Q: What is the target?

A: An ABM domain-containing protein from Myxococcus, possibly just one domain of it. The binder is a nanobody, numbered sequentially along its chain.

Q: Here is the target: MAVMVMVKLRSQSEYDAVARELVRRGVTSTALLSHVSAATDEGFLVVDIWPSRQAWEQFVSSKLEPCMKAVPGIARPEVRIFEAYNVGWPGRMAEAEEQPQAH

And the starting nanobody: QVQLVESGGGLVRPGGSLRLSCAASGSVFNILAMGWYRQAPGKQRELVARIYSDGVPEYADSVKGRFTISRDNAKNAVYLQMNSLKPEDTAVYYCNAVGFRPRLESYWGQGTQVTVSS

A model of the two together, with the target as the first chain:
Amino acid sequence: MAVMVMVKLRSQSEYDAVARELVRRGVTSTALLSHVSAATDEGFLVVDIWPSRQAWEQFVSSKLEPCMKAVPGIARPEVRIFEAYNVGWPGRMAEAEEQPQAH
Amino acid sequence: QVQLVESGGGLVRPGGSLRLSCAASGSVFNILAMGWYRQAPGKQRELVARIYSDGVPEYADSVKGRFTISRDNAKNAVYLQMNSLKPEDTAVYYCNAVGFRPRLESYWGQGTQVTVSS
């Protein structure tokens, strides 16, 4: 079952520092379905969709956690995981609707 | 698919300058970094310079002080100003981008030749 994963960071600077480590290490995520991040009034929030809890946990243990540990002073983020009820792909639907149909 | 298009390569004499350009096209969201790698004949591809989405640059030791990377976020473009070129800078230079679509992946250009020769 797909899961929604919410990762709460203290700041955009923490997000950017982790992102740099992911890039430096050549990390890829072949299972990730969606990634959104934004500043909030309490810090910085990442919302991911993963095909399963196990796919997320595998990515964390093998890829994400080593990157986070390499960032000086980073706090362990608050992570909340929810079973997804409904998942839509407006961007893919919008791209399909926008494609020319002329031949 | 993301397509990266390089330009600006060529033949220059030692001490000369070149400016490489690369633009990303296609549906690309959340580019985390863009940059340049190079590969000389018989050698492994190596990082030359990278610039992150927050503007932080990163350089190989061999090019620090001579090369400058910059970006235009509105155009999804990256530029490499190469000054004080040396024969050892001769290589094919590849544009690289890392970002979400939706997976975290790396994308590569076709490469542009830079030749530094007396």

Where is the site?

A: It covers a helical stretch from target Y15 to R24, loop residues V27, T28, T30 and L32, and strand residues L33 and H35. All structures and binding outcomes here are computed predictions, with no experiment behind them. Each trial edits the template, meaning the best binder so far.

Q: Binder F100, in CDR3, rests against target L32 and H35. Is predicted binding impaired by F100L?

A: No, it's preserved, and the template stays. Leucine keeps H35, while binder P102 picks up target L32 and S34. A few contacts elsewhere lapse, but a smaller hydrophobic side chain seems adequate here.

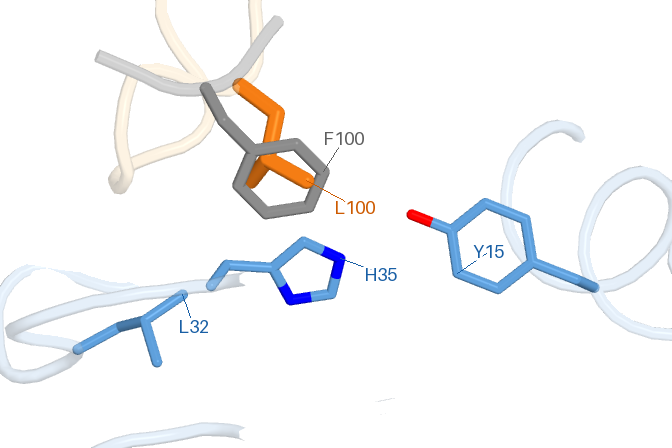
F100L near target Y15, L32 and H35, with the old side chain gray, the new one orange and target residues blue. Each close-up shows one of several predicted models, with close polar atoms joined by dashes; the description keeps to bonds found in a majority of the models.

Q: Binder D54, in CDR2, forms a salt bridge with target R20 but sits near the like-charged D16. Claim: the D54L variant and the template bind about equally. True or false?

A: False; the variant is predicted to bind worse. Leucine touches D16 but cannot pair with R20, and binder E58 loses its bridge to target R24. The attraction probably outweighs the nearby repulsion.

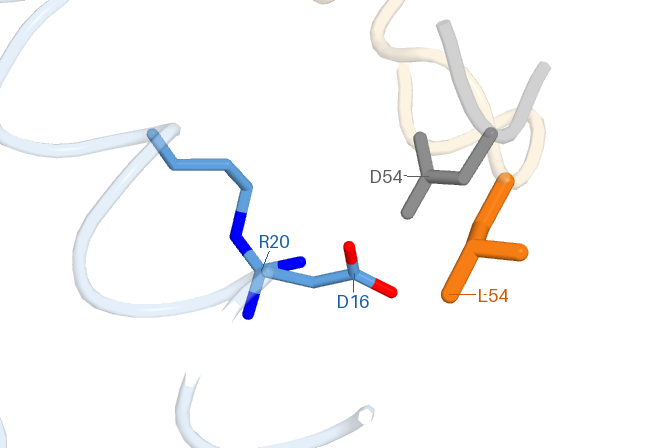
D54L with target D16 and R20.

Q: Binder P102, in CDR3, lies against target L33. Quick sanity check on P102I: gain, loss, or wash?

A: A predicted loss. Isoleucine only grazes target L32, L33, R92 and E95, and binder L104 leaves target V27. The bulkier residue may fit this part of the loop poorly.

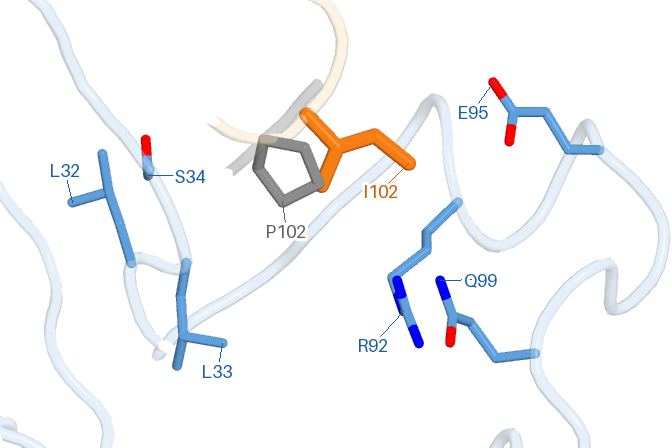
P102I with target L32, L33, S34, R92 and E95.

Q: In binder CDR2, R50 contacts target V23, Y52 contacts R20 and V23, and V56 brushes R20. Does R50L+Y52H+V56W impair modelled binding?

A: Yes, severely. No reliable bound arrangement emerges, so there are no contacts to read, and no single edit can be blamed.

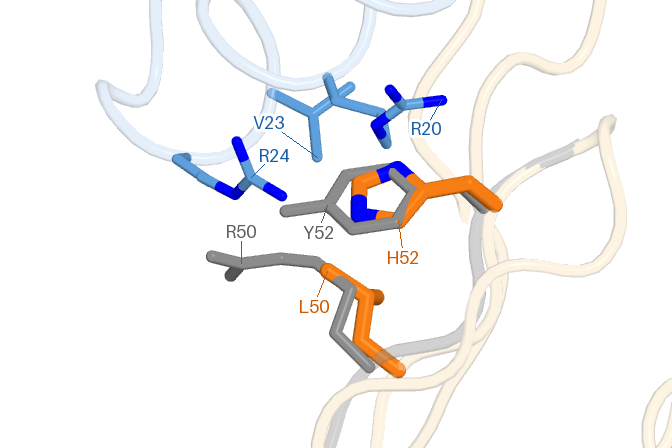
Y52H and R50L with target R20, V23 and R24.

Q: Binder E58, in CDR2, forms a salt bridge with target R24. True or false: the E58D variant binds about as well as the template?

A: False; it is predicted to bind better and becomes the template. Aspartate keeps the bridge, and binder Y52 gains a hydrogen bond to R24. The shorter acid may hold that arginine in a more favorable position.

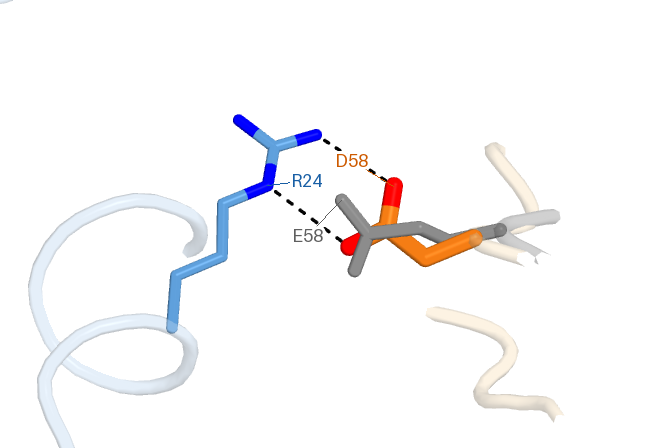
E58D with target R24.

Q: Binder L32, in CDR1, sits against target A19 and V23. L32K: gain, loss, or wash?

A: A predicted wash, so the template stands. Lysine finds no lasting partner. Binder F100 loses target L32 and H35, while binder P102 gains target S34 and L104 gains V23, which may compensate.

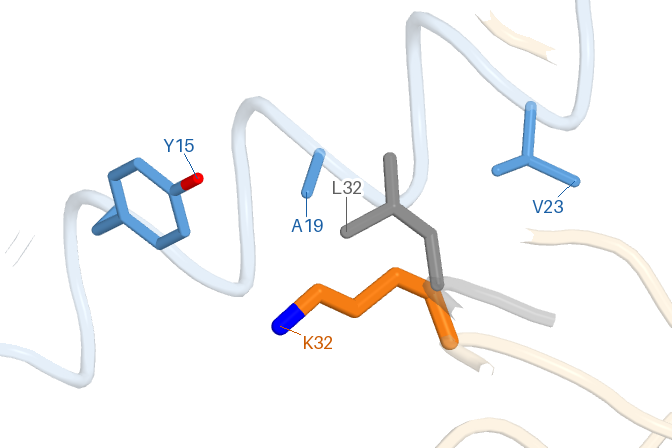
L32K with target Y15, A19 and V23.

Q: Binder D54 now touches target D16 as well as pairing with R20. Is expected binding impaired by D54Y?

A: Yes, greatly. The variant has no dependable placement on the target. Losing the charge that pairs with R20 is a plausible cause, and the ring's bulk may add to it.

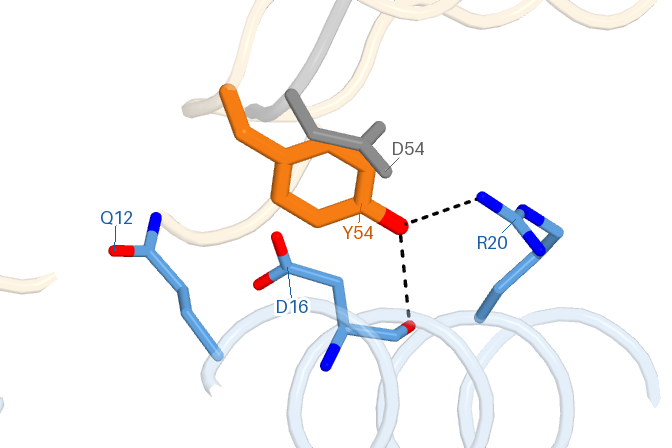
D54Y with target Q12, D16 and R20.

Q: Binder P102 still meets target L33. Claim: P102L leaves binding about the same. True or false?

A: False; predicted binding is worse. Leucine only skims target L32, L33, S34 and R92, and binder R103 loses a hydrogen bond to the target T30 backbone. As with isoleucine, extra bulk seems to unsettle the loop.

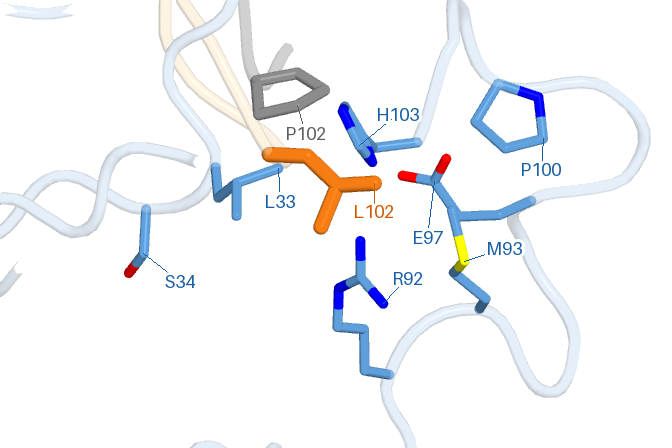
P102L with target L33, S34, R92 and M93.

Q: Binder D58 holds the salt bridge to target R24. Is D58N a gain, a loss, or a wash?

A: A large predicted loss. Asparagine keeps no stable contact, and binder Y52's hydrogen bond to R24 goes too. Since the amide is nearly the same size as the acid, charge is probably what counts.

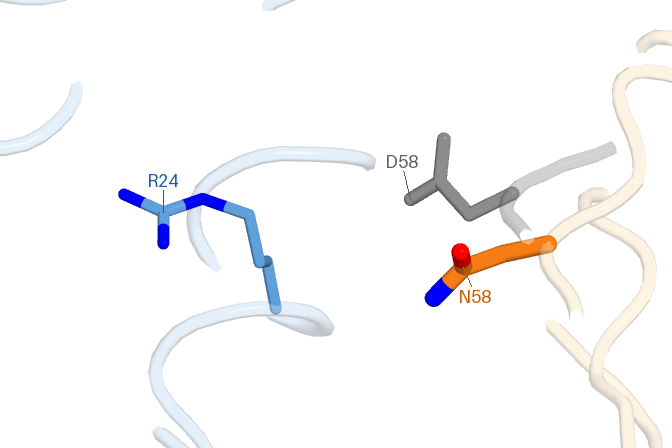
D58N with target R24.

Q: Binder R103, in CDR3, touches target S29 and T30 and hydrogen-bonds to the T30 backbone. Does R103K impair binding?

A: No, it's preserved in the prediction, and arginine stays. Lysine lets go of S29 but keeps the T30 contact and hydrogen bond. Either long, basic side chain appears to serve.

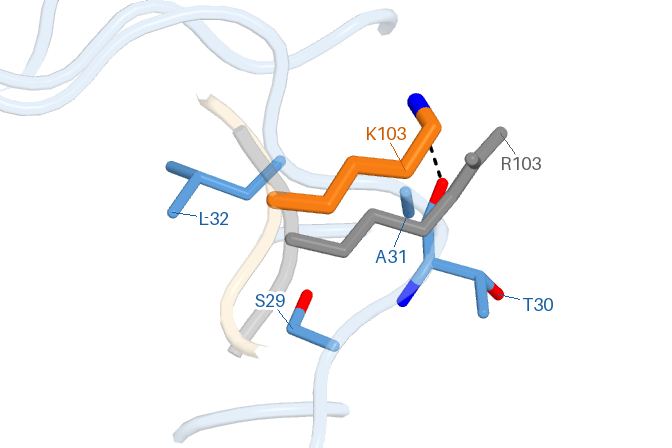
R103K with target S29, T30, A31 and L32.

Q: Binder R50 leans on target V23. Claim: R50L alone binds about as well as the template. True or false?

A: False; it is expected to bind worse. Leucine hardly reaches V23, and binder Y52 loses its hydrogen bond to target R24. Arginine's length may both supply the contact and support its neighbors.

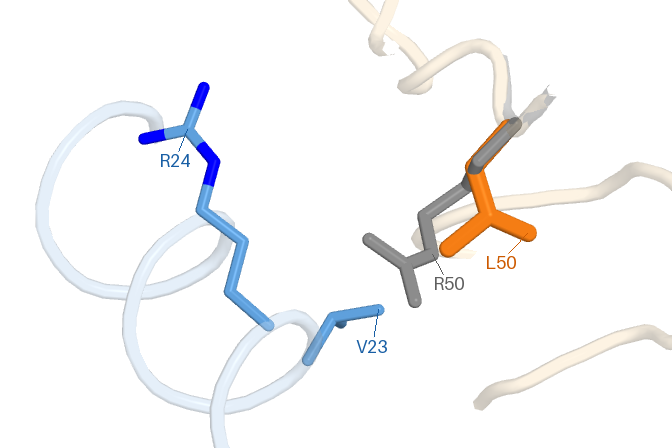
R50L with target V23 and R24.

Q: Binder Y52 contacts target R20, V23 and R24, hydrogen-bonding to the last. Binder F100 meets target L32 and H35, and P102 meets L33. Y52L+F100Y+P102L: gain, loss, or wash?

A: A large predicted loss, with no trustworthy complex. P102L is already unfavorable alone, but the shares of the other edits cannot be separated.

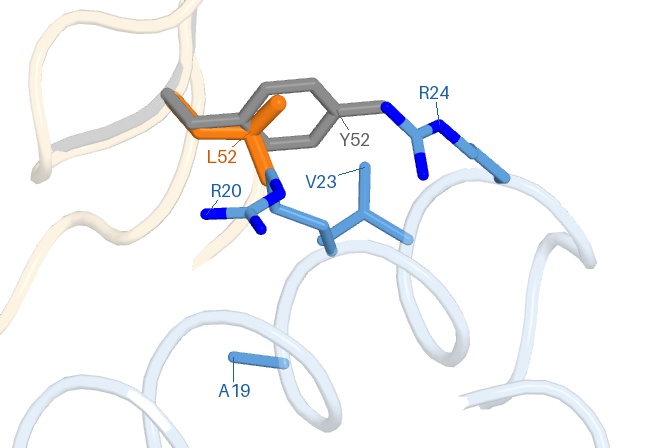
Y52L with target A19, R20, V23 and R24, the variant laid onto the earlier design's pose.

Q: Binder V28 in CDR1 and R101 in CDR3 have no regular target partners, while Y52 lies across target R20, V23 and R24. Is binding impaired by V28T+Y52F+R101L?

A: Not at all; predicted binding is enhanced, and this becomes the template. The pose shifts. Binder T28 stays unengaged, F52 keeps tyrosine's packing without the hydrogen bond, and L101 reaches target L32 and H35, as does P102. Covering that patch with leucine may help, but no edit is isolated to take the credit.

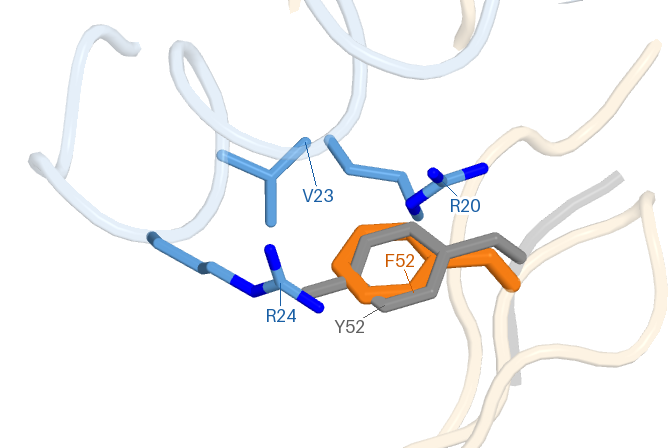
Y52F with target R20, V23 and R24.

Q: Binder D54 still bridges to target R20, close to D16. True or false: the D54N variant and the template bind about equally?

A: False; the variant is predicted to bind far worse. Asparagine touches R20 without a salt bridge, binder V56 loses R20, and binder R50 loses target R24. New CDR3 contacts with target Y15 don't make up for it. Every neutral replacement tried here falls short, which points to the charge.

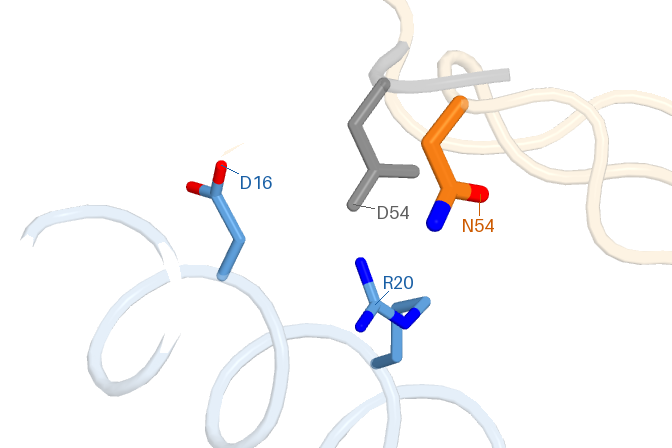
D54N with target D16 and R20.

Q: Binder L32 remains against target A19 and V23. Quick check on L32F: gain, loss, or wash?

A: A computed wash, so leucine stays. The ring keeps those contacts and adds target R20, while binder L101 trades target L32 for Y15. There seems to be room for bulk but little reward.

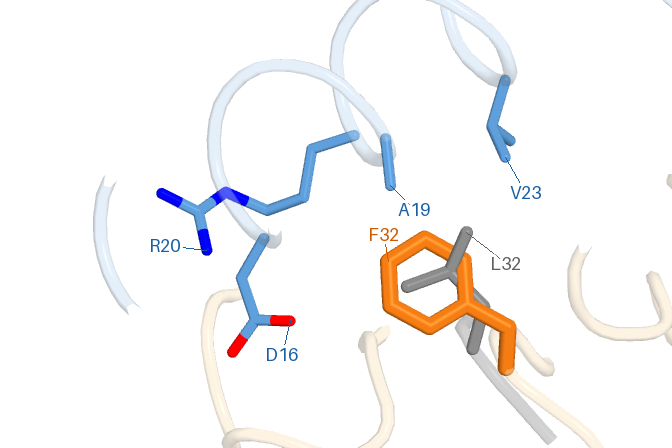
L32F with target D16, A19, R20 and V23.

Q: Binder P102 now touches target L32 and H35 and makes a backbone hydrogen bond to T30. Does P102L impair binding on this template?

A: Yes, the modelled binding is impaired. The pose moves, and leucine meets target R92 instead. Binder F100 takes over target L32 and H35 from L101, and binder L104 loses target L22. Again, a larger residue appears to displace the loop.

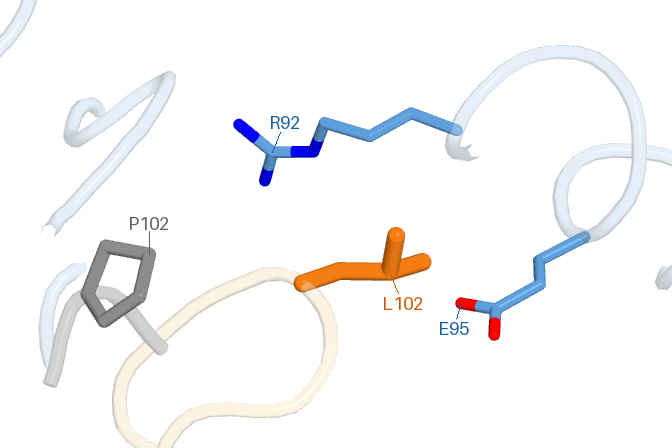
P102L with target R92 and E95, the old binder laid onto the new pose.

Q: Binder L32 contacts target A19 and V23. Binder L101 and P102 cover target L32 and H35, with P102 also bonded to T30. Claim: L32K+L101N+P102G binds about as well as the template. True or false?

A: True, about equally in the prediction, and the template is unchanged. The pose shifts and the edited residues make little or no contact. Binder L104 leaves target L22 but gains V23, G26 and a backbone hydrogen bond to T28, perhaps compensating. Proline is evidently replaceable in this combination.

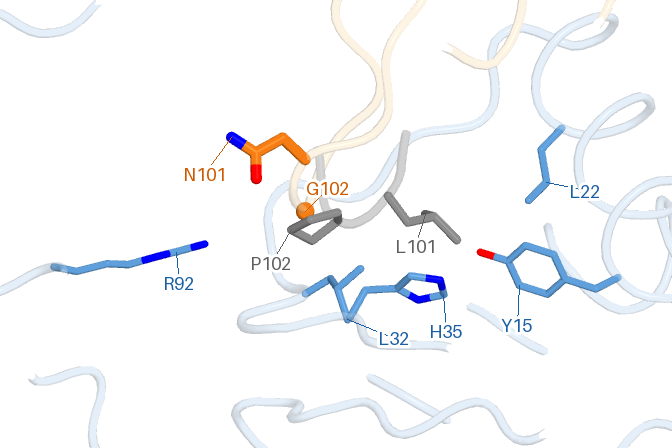
P102G and L101N with target Y15, L22, L32, H35 and R92.

Q: Binder R103 now only brushes target T28, S29 and T30. R103I: gain, loss, or wash?

A: A predicted loss. Isoleucine settles against target S29, T30 and L32, and further contacts appear elsewhere, so the contacts don't explain the result. Given lysine's earlier showing, the position may prefer a flexible, basic residue.

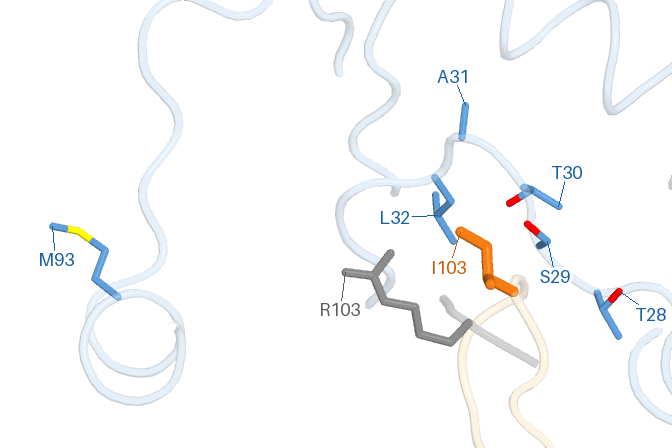
R103I with target T28, S29, T30 and L32.

Q: Binder L32 still rests on target A19 and V23. Is binding impaired by L32K alone on this template?

A: No; it's predicted to improve, and the variant becomes the template. In a shifted pose, lysine keeps A19 and V23 and forms a salt bridge with target D16, while binder F100 gains target Y15 and A19. The bridge likely helps, and may ease the repulsion between binder D54 and target D16. It is absent from both earlier lysine variants, so the benefit seems to depend on the surrounding residues.

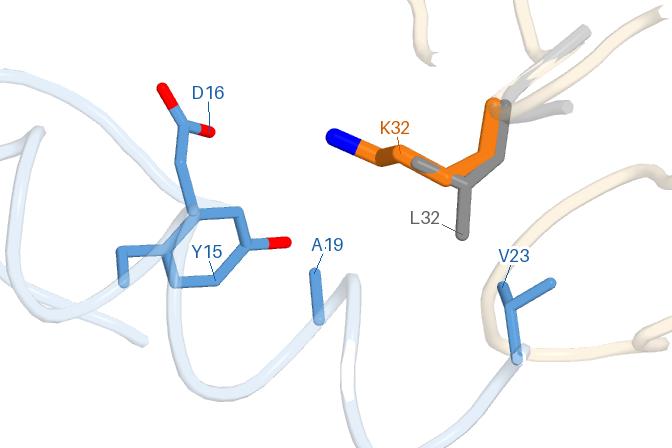
L32K with target Y15, D16, A19 and V23.

Q: Which design is best overall?

A: The one carrying V28T+L32K+Y52F+E58D+R101L. It is predicted to bind far better than the start, with a confidently modelled interface.

Its sequence: QVQLVESGGGLVRPGGSLRLSCAASGSTFNIKAMGWYRQAPGKQRELVARIFSDGVPDYADSVKGRFTISRDNAKNAVYLQMNSLKPEDTAVYYCNAVGFLPRLESYWGQGTQVTVSS

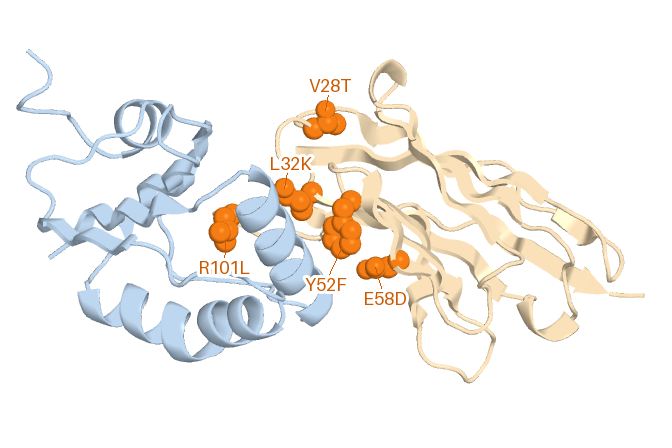
The whole final complex, target pale blue and binder pale orange, with side chains that differ from the start as orange spheres.

Q: What does this target want from a binder?

A: The predictions favor matched charges along the target helix: binder D54 for R20, D58 for R24, where aspartate does better than glutamate, and K32 for D16 when the pose allows. Between them, binder F52 and V98 cover target V23, and the long R50 lies against target R24.

In CDR3, the best design uses hydrophobic side chains: F100 against target Y15, A19 and L22, L101 against target L32 and H35, and L104 against target V27 and T28. Compact P102 makes a backbone hydrogen bond to target T30, and binder position 103 appears to suit arginine or lysine.

The predictions disfavor neutralizing binder D54 or D58, shortening R50 to leucine, putting leucine or isoleucine at 102, and putting isoleucine at 103. Extra contacts alone do not guarantee better predicted binding.